The target is a bacterial GDSL-like lipase/acylhydrolase, possibly a single domain of a larger protein. Its site brings together two helical stretches, a strand and several loops, offering a mix of aromatic, acidic and polar side chains. The binder is a 115-residue nanobody, numbered sequentially rather than by an antibody scheme. All structures and binding effects here are computed, not measured, and may be mistaken.

Target sequence: MLVREACVFGDSIARGVILDDQGSYKPLKDCFASLAAEELGVALINKARFGCTIAKGREIIERTLDRFLGKSKEPVFDYVFLEFGGNDCDFRWDEISVRPHAQHLPATPPELFVKHYSEVIEELRARGLKPILLTLPPLVAERYFAWFTRTGLDQEAILMWLGDVEFIYRWHESYSCLVWEIGEKYDAPVIDIRKSFLEQRNYQRFLCKDGIHPNVEGHSLIKAEIVAFARQHLVES

Starting nanobody: QVQLQESGGGLVQPGGSLRLSCAASGSISGMWTLGWYRQPPGKQREWVATIIRSGVLRYADSVKGRFAISRDNAKNTVYLQMNDLKPEDTAVYYCNAADRFYASWGQGTQVTVSS

Here is the predicted structure of the unmutated complex.
């Protein structure tokens, strides 16, 4: 049986948002999801949103499923790709800048991230859909730190709270680990797009100036990994 | 995106004062920072002053005690009061509103400190 349609939910990375040379975020026409869908001959429904957390993504998923499935039990699409964690693991850096000695929590703490993600998987499967999870592209900690402090935040205060700038990277990587753990728990396929970047000797060249969004070449890396995974694990003629 | 428009630049003698204004055309209430930057002739843009969302004010060392940043919430406007101006303060001054992802910049206003 052929895969006819696929849906992607996620954040700005799955949306294909890149930072241009003028410092503006804009959608990339040939983002990884579009290119992969074209190469695989699959119709794509892209519901990813800039700035989306798993909690907001869950709301979008529920609304999308209600619209497409509410009058019919037949799924419109077979596979659902999930790309979350980058916004969930992030902090209110403006608050840390002012109160570096206080406790600060990420947008979605690890336990809540796992809970929401697990419930999304269960809801999709209850409706006969096949969730596929994506790990996170690695970030460049110093570049991202420079990016978000460009706003005039107190770099020394934030560094004091962090301990060292590479905590940003390690914390982000821990959410890729959570994605793997969720995938293992639910026996759900995980596409390790993180690995494609980490195999590169200079993976930093695949990220925009903000240190967190893949650039055009980064989207090509992600596309190649998705296509290889799909041909090996998802599509049988 | 929020549009920002600076005004109040001009020519002033050393020791003089100027007040720059920055009017915002859209909502900036969710932004992490409102601030002023400047680009001296032949140099890169440099930070001058910031209001953090919490109300905390920050200043570059070169302007502390001489410049004061403020905000008028009713007018959705940011100000930079510049006192005891020096020739090295000569620059194009830019207003900025920013958060983690977005930064909006004004067109800039020229400040020239010369006798």
């Amino acid at each position: 049986m052929l895969v006819r349609e696929a849906c992607v939910f996620g954040d700005s990375i799955a949306r294909g948002v890149i930072l241009d040379d003028q410092g503006s975020y804009k959608p990339l026409k040939d983002c990884f999801a579009s290119l992969a869908a074209e190469e695989l001959g699959v119709a794509l429904i892209n519901k990813a949103r800039f700035g989306c957390t798993i909690a907001k993504g869950r709301e979008i998923i529920e609304r999308t499923l209600d619209r497409f499935l509410g009058k019919s039990k037949e799924p419109v699409f077979d596979y659902v790709f999930l790309e979350f964690g980058g916004n969930d693991c992030d902090f209110r850096w403006d608050e840390i800048s002012v109160r570096p000695h206080a406790q600060h929590l990420p947008a979605t703490p690890p336990e809540l991230f796992v809970k929401h993600y697990s419930e999304v998987i269960e809801e999709l499967r209850a409706r006969g859909l096949k969730p596929i999870l994506l790990t996170l592209p690695p970030l460049v900690a110093e570049r991202y730190f420079a990016w978000f402090t460009r706003t005039g935040l107190d770099q020394e205060a934030i560094l004091m709270w962090l301990g060292d700038v590479e905590f940003i990277y390690r914390w982000h990587e821990s959410y890729s680990c959570l994605v793997w753990e969720i995938g293992e728990k639910y026996d759900a396929p995980v596409i390790d797009i993180r690995k494609s970047f980490l195999e590169q000797r200079n993976y930093q060249r695949f990220l925009c100036k903000d240190g967190i969004h893949p650039n055009v070449e980064g989207h090509s890396l992600i596309k190649a990994e998705i296509v290889a995974f799909a041909r090996q694990h998802l599509v049988e003629s | 995106q929020v549009q920002l428009q600076e005004s109040g630049g001009g020519l002033v003698q050393p020791g003089g004062s100027l007040r720059l204004s920055c009017a915002a055309s859209g909502s900036i209430s969710g932004m992490w920072t409102l601030g002023w930057y400047r680009q001296p002739p032949g140099k890169q843009r440099e930070w001058v002053a910031t209001i953090i969302r919490s109300g905390v004010l920050r200043y570059a060392d070169s302007v502390k005690g001489r410049f004061a940043i403020s905000r008028d919430n009713a007018k959705n406007t940011v100000y930079l009061q510049m006192n005891d101006l020096k020739p090295e303060d000569t620059a194009v001054y830019y207003c900025n509103a920013a958060d983690r992802f977005y930064a909006s910049w004004g067109q800039g206003t020229q400040v020239t400190v010369s006798s």

The first variant makes V56I in CDR2 and F101T in CDR3, and predicted affinity falls sharply. In the starting design, binder V56 rests on target V98, while binder F101 nestles among target Y25, F50, I212 and H213 and hydrogen-bonds through its backbone to R150. The variant has no reliable docked position. Threonine is probably too small and polar for that ring-lined patch, though V56I may contribute.

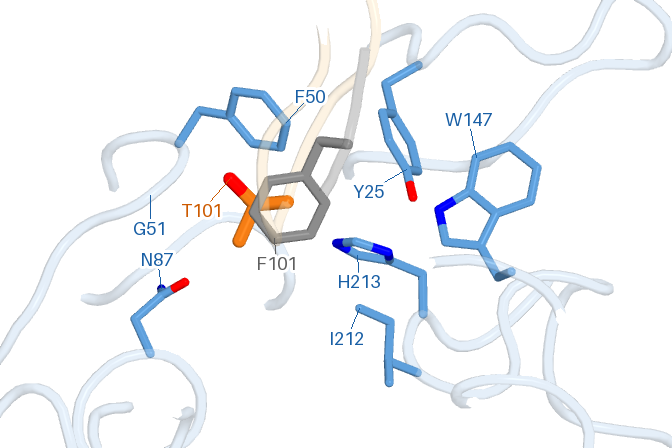
Binder edit F101T near target Y25, F50, I212 and H213, with the old side chain gray, the new one orange and target residues blue. These views use one predicted model apiece and draw its polar contacts as dashes; the description keeps to bonds found in a majority of the models.

Combining I52W, S54W and A103F is predicted to destabilize the complex severely. Binder I52 originally leans on target V98, while S54 and A103 only graze the target, at V98 and R150 respectively. No convincing arrangement emerges with the new rings, perhaps because there is too little room for them.

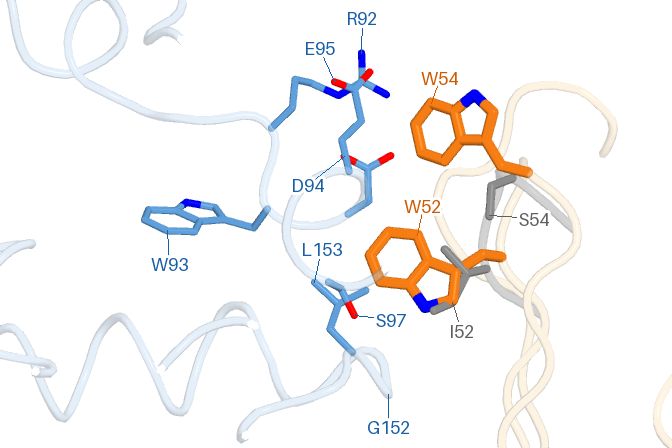
I52W and S54W overlaid on the earlier pose, near target W93, D94, E95 and L153.

With R58H and R100W, predicted binding is greatly reduced. Binder R58 hydrogen-bonds to the backbone of target G152 and lies against D154. Binder R100 forms a salt bridge with target D90, hydrogen-bonds to N87, packs against Y144 and makes a backbone hydrogen bond to W147. The variant cannot be placed with confidence. Neither replacement has arginine's reach or dependable positive charge, which likely matter beside these aspartates.

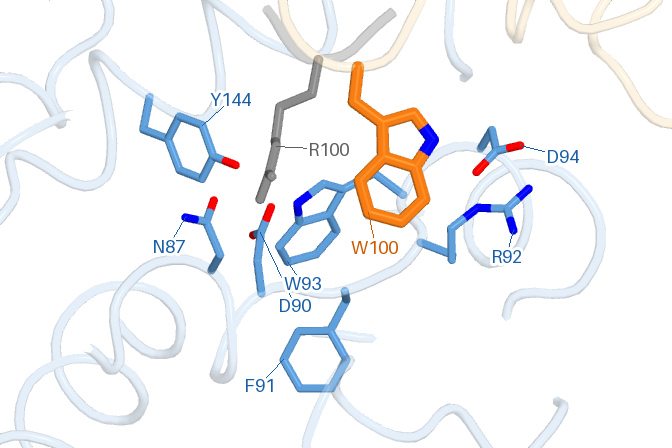
R100W overlaid on the earlier pose, near target N87, D90 and Y144.

The variant carrying W32H and Y102V is a poorer predicted binder. In CDR1, W32 spans target W93, D94 and L153, whereas histidine reaches only D94. Binder Y102 lies against target F50, but valine merely brushes F50 and Y25. Binder T50 takes over from T33 in hydrogen-bonding to the target's T151 backbone, and binder R100 loses its backbone bond to W147. Both edits shrink a side chain, so lost nonpolar contact is a plausible cause.

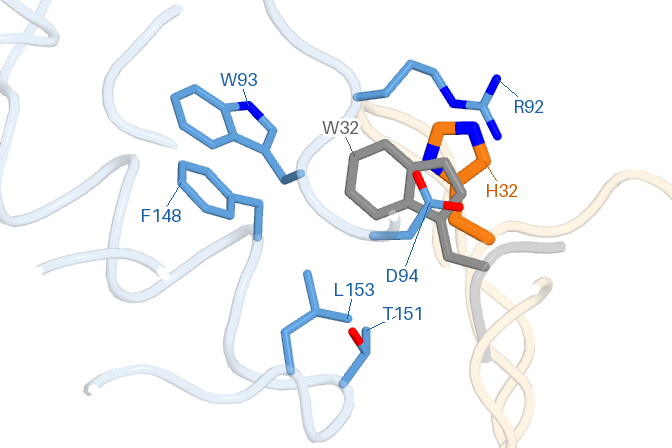
W32H beside target W93, D94 and L153.

T33R together with T50Q is predicted to be highly damaging. Binder T33 hydrogen-bonds to the backbone of target T151 and sits against T151 and L153, with binder T50 just reaching T151 and G152. The modelled complex becomes uncertain. Short threonines suit a close approach to the target's backbone, and longer side chains may obstruct it.

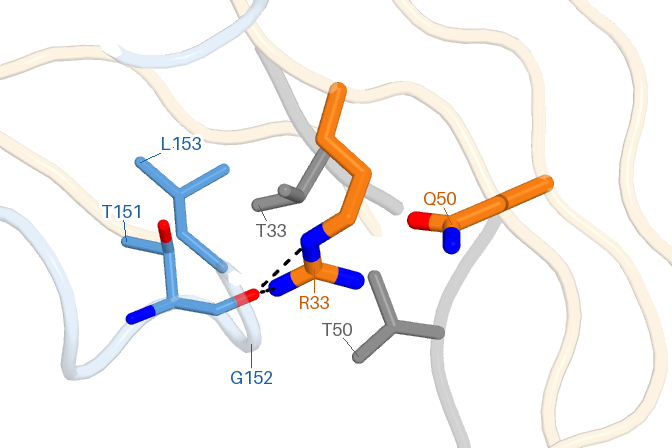
T33R and T50Q beside target T151, G152 and L153.

Predicted affinity also falls steeply when T33R is paired with F101G, and no trustworthy pose remains. Arginine again replaces the threonine facing target T151, and glycine removes the ring that contacts target Y25, F50, I212 and H213. Either change could be enough.

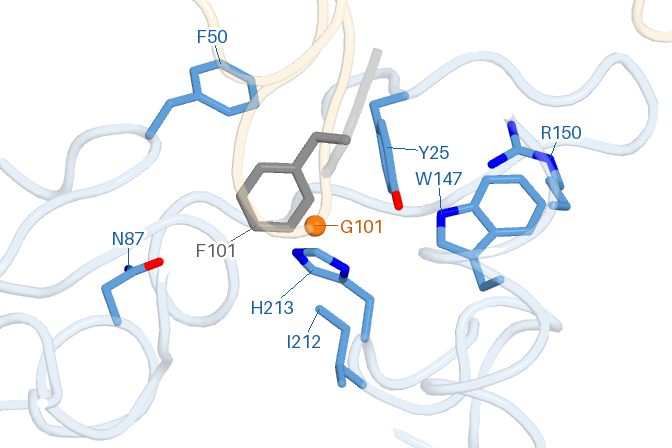
F101G near target Y25, F50, I212 and H213.

R58S, R100Y and A103W give a far poorer predicted binder, with no dependable docking. Serine is probably too short to reach target G152 and D154, tyrosine cannot form the salt bridge to target D90, and tryptophan adds bulk where alanine scarcely meets target R150. Their separate effects are unknown.

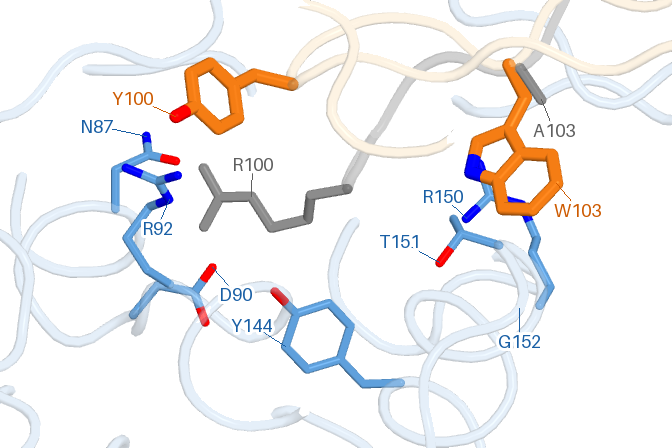
R100Y and A103W overlaid on the earlier pose, near target N87, D90, Y144 and R150.

The pair M31L and S54A is predicted to stabilize the complex. Binder position 31 makes no lasting target contact before or after. At position 54, serine's glancing touch on target V98 becomes real packing by alanine, a sensible nonpolar match. Neighbouring binder R53 also gains contact and a salt bridge with target D94. These gains may explain the result, although neither edit is tested alone. Both carry forward into the current lead.

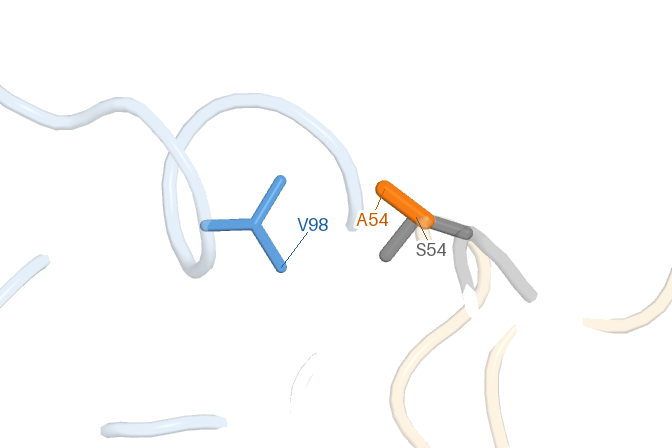
S54A beside target V98.

Adding T50S, R53K and R58L reduces predicted binding drastically, leaving the pose unresolved. In the current lead, binder T50 rests on target G152, R53 pairs with target D94 despite the like charge of target R92 nearby, and R58 engages target G152 and D154. Lysine keeps the charge but changes its geometry, serine gives up a methyl group, and leucine cannot hydrogen-bond through its side chain. Any of these might contribute.

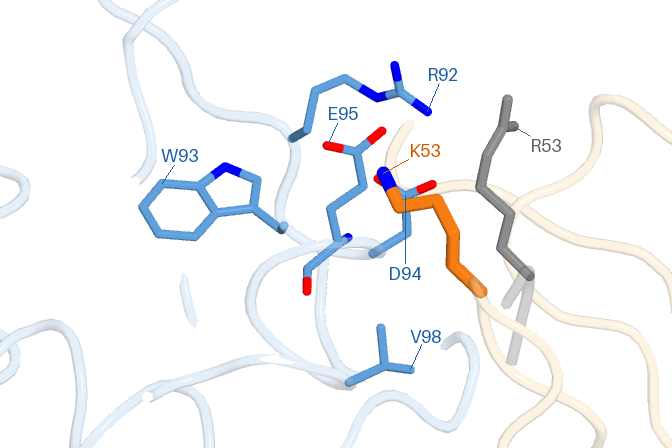
R53K overlaid on the earlier pose, near target R92, D94 and E95.

A variant with R100Y, Y102W and A103N is predicted to destabilize the complex strongly. Binder R100 by now also hydrogen-bonds to target Y144 and, through its backbone, to R150. Binder Y102 still contacts target F50, and A103 skims target R150. No credible placement is found after the edits, and losing the arginine's polar network is a likely factor.

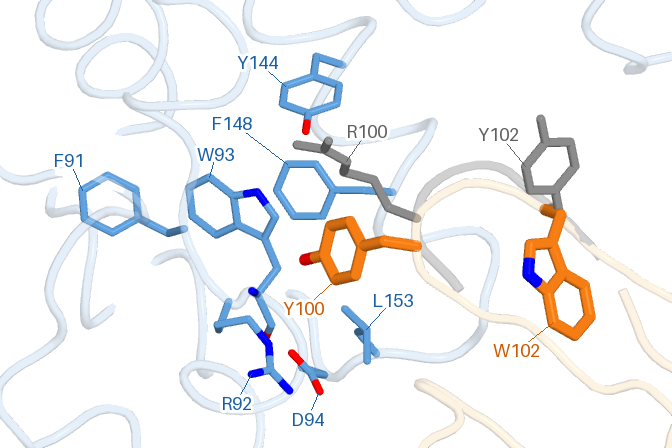
R100Y and Y102W overlaid on the earlier pose, near target W93, D94, Y144 and F148.

For R100K with Y102A, predicted affinity falls a long way, and the docking is again unreliable. Lysine could in principle pair with target D90, but it lacks the flat guanidinium group that lets arginine bond to several partners at once. Alanine also removes the ring lying on target F50, so the pair does not prove that lysine alone is inadequate.

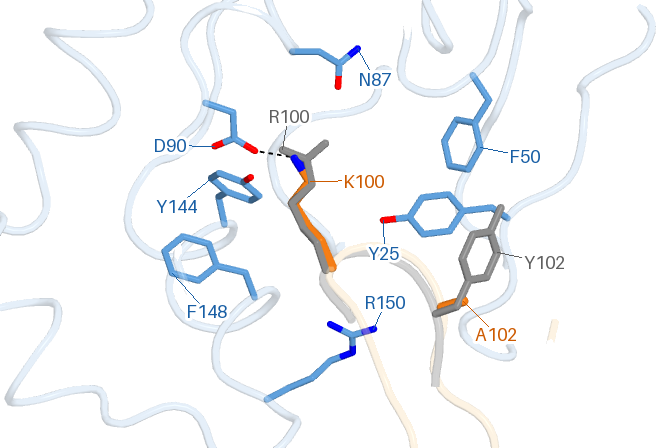
R100K and Y102A near target F50, N87, D90 and Y144.

L34V with A103S is predicted to be advantageous. Binder position 34 stays out of steady contact, and serine at 103 grazes target R150 just as alanine does. Binder R53 loses its packing on target D94 but keeps the salt bridge, and binder F101 loses its backbone bond to target R150. The contacts do not explain the gain. Both edits join the current lead.

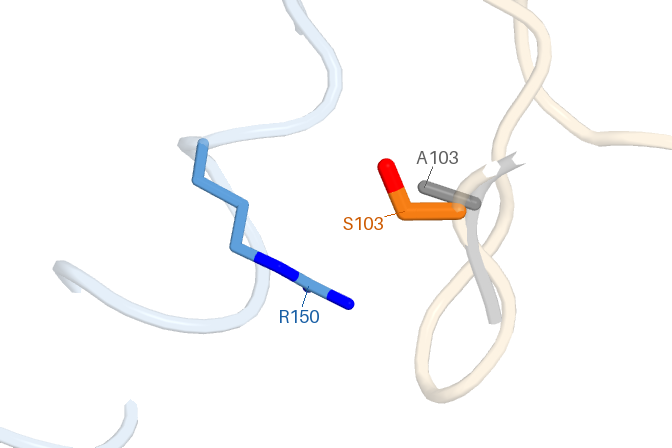
A103S beside target R150.

G30S and V56L leave predicted binding essentially unchanged. Binder position 30 has no persistent target contact either way, and leucine at 56 rests on target V98 much as valine does. The current lead stays as it is.

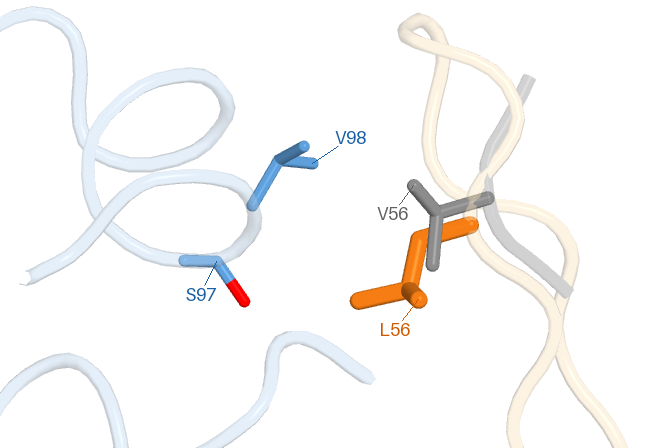
V56L beside target S97 and V98.

With G30S, I52G and V56L together, predicted binding is improved. Since the other two edits are neutral as a pair, I52G makes the difference in this setting. Binder I52 contacts target V98 and L153; glycine gives up both, and binder L56 now covers them. Binder A54 moves from target V98 to E95. Binder R58 gains target L153 but loses a salt bridge to D154, and T33 stops packing on target T151 while keeping its hydrogen bond. Removing the isoleucine may let CDR2 settle more comfortably, consistent with the poor prediction for the variant containing I52W. All three edits enter the current lead.

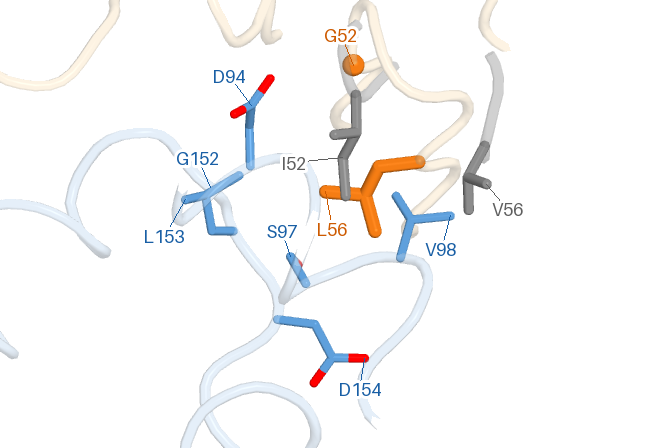
I52G and V56L near target V98, G152 and L153.

R53Y, L56V and Y102S make a much poorer predicted binder. Tyrosine at 53 spreads across target D94, E95, V98 and R99 but forfeits the D94 salt bridge. Valine at 56 keeps target V98 and loses L153, while position 102 only skims target R150 with either side chain. Binder T50, A54 and R58 also lose packing, on target G152, E95 and L153 respectively. The wider tyrosine footprint apparently cannot make up for the lost charge pair and looser CDR2.

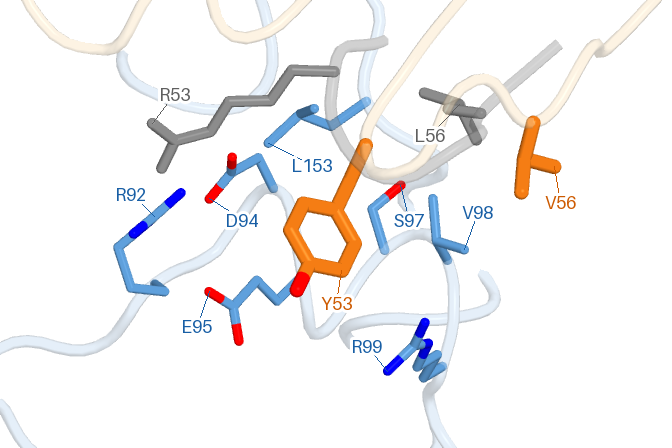
R53Y and L56V near target D94, E95, V98 and L153.

T33R with R58S is predicted to be severely damaging, and yields no well-defined complex. Binder T33 and R58 hydrogen-bond to the backbone of target T151 and G152 respectively, and R58 also lies along L153 and D154. Disturbing both probably loosens the hold on this stretch.

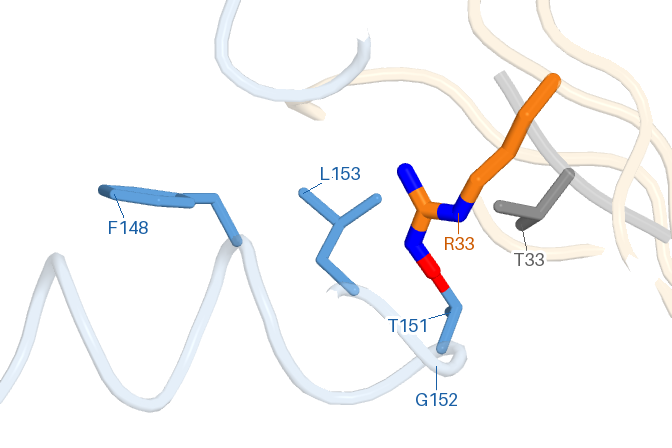
T33R beside target F148, T151, G152 and L153.

The best design overall carries G30S, M31L, L34V, I52G, S54A, V56L and A103S. It is a far better predicted binder than the start, with a confidently modelled interface.

Final nanobody: QVQLQESGGGLVQPGGSLRLSCAASGSISSLWTVGWYRQPPGKQREWVATIGRAGLLRYADSVKGRFAISRDNAKNTVYLQMNDLKPEDTAVYYCNAADRFYSSWGQGTQVTVSS

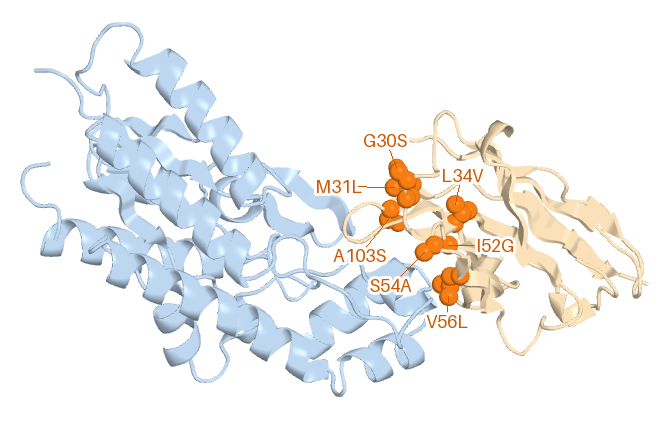
The final complex, with the target pale blue, the binder pale orange and side chains that differ from the start as orange spheres.

For this target, the predictions favor a CDR3 with arginine at 100, facing target D90, N87 and Y144, and an aromatic ring at 101 against target Y25, F50, I212 and H213. They favor tryptophan at binder position 32, which ends up against target W93, F148, T151 and L153 and hydrogen-bonded to D94. Along the target's R150 to D154 stretch, binder Y37, T33 and R58 supply hydrogen bonds to the backbone, while compact T50 and A98 fit close against it. In CDR2, the preferred combination is arginine at 53 for target D94, glycine at 52, alanine at 54 and leucine at 56 to cover target V98 and L153.

The predictions argue against replacing binder R53, R58 or R100, shrinking W32 or F101, lengthening T33, or putting large rings at 52, 54 or 103. Binder Y102 ends with little target contact, yet every variant replacing it fares worse. These cautions all come from combined edits, so none establishes the cost of a single change.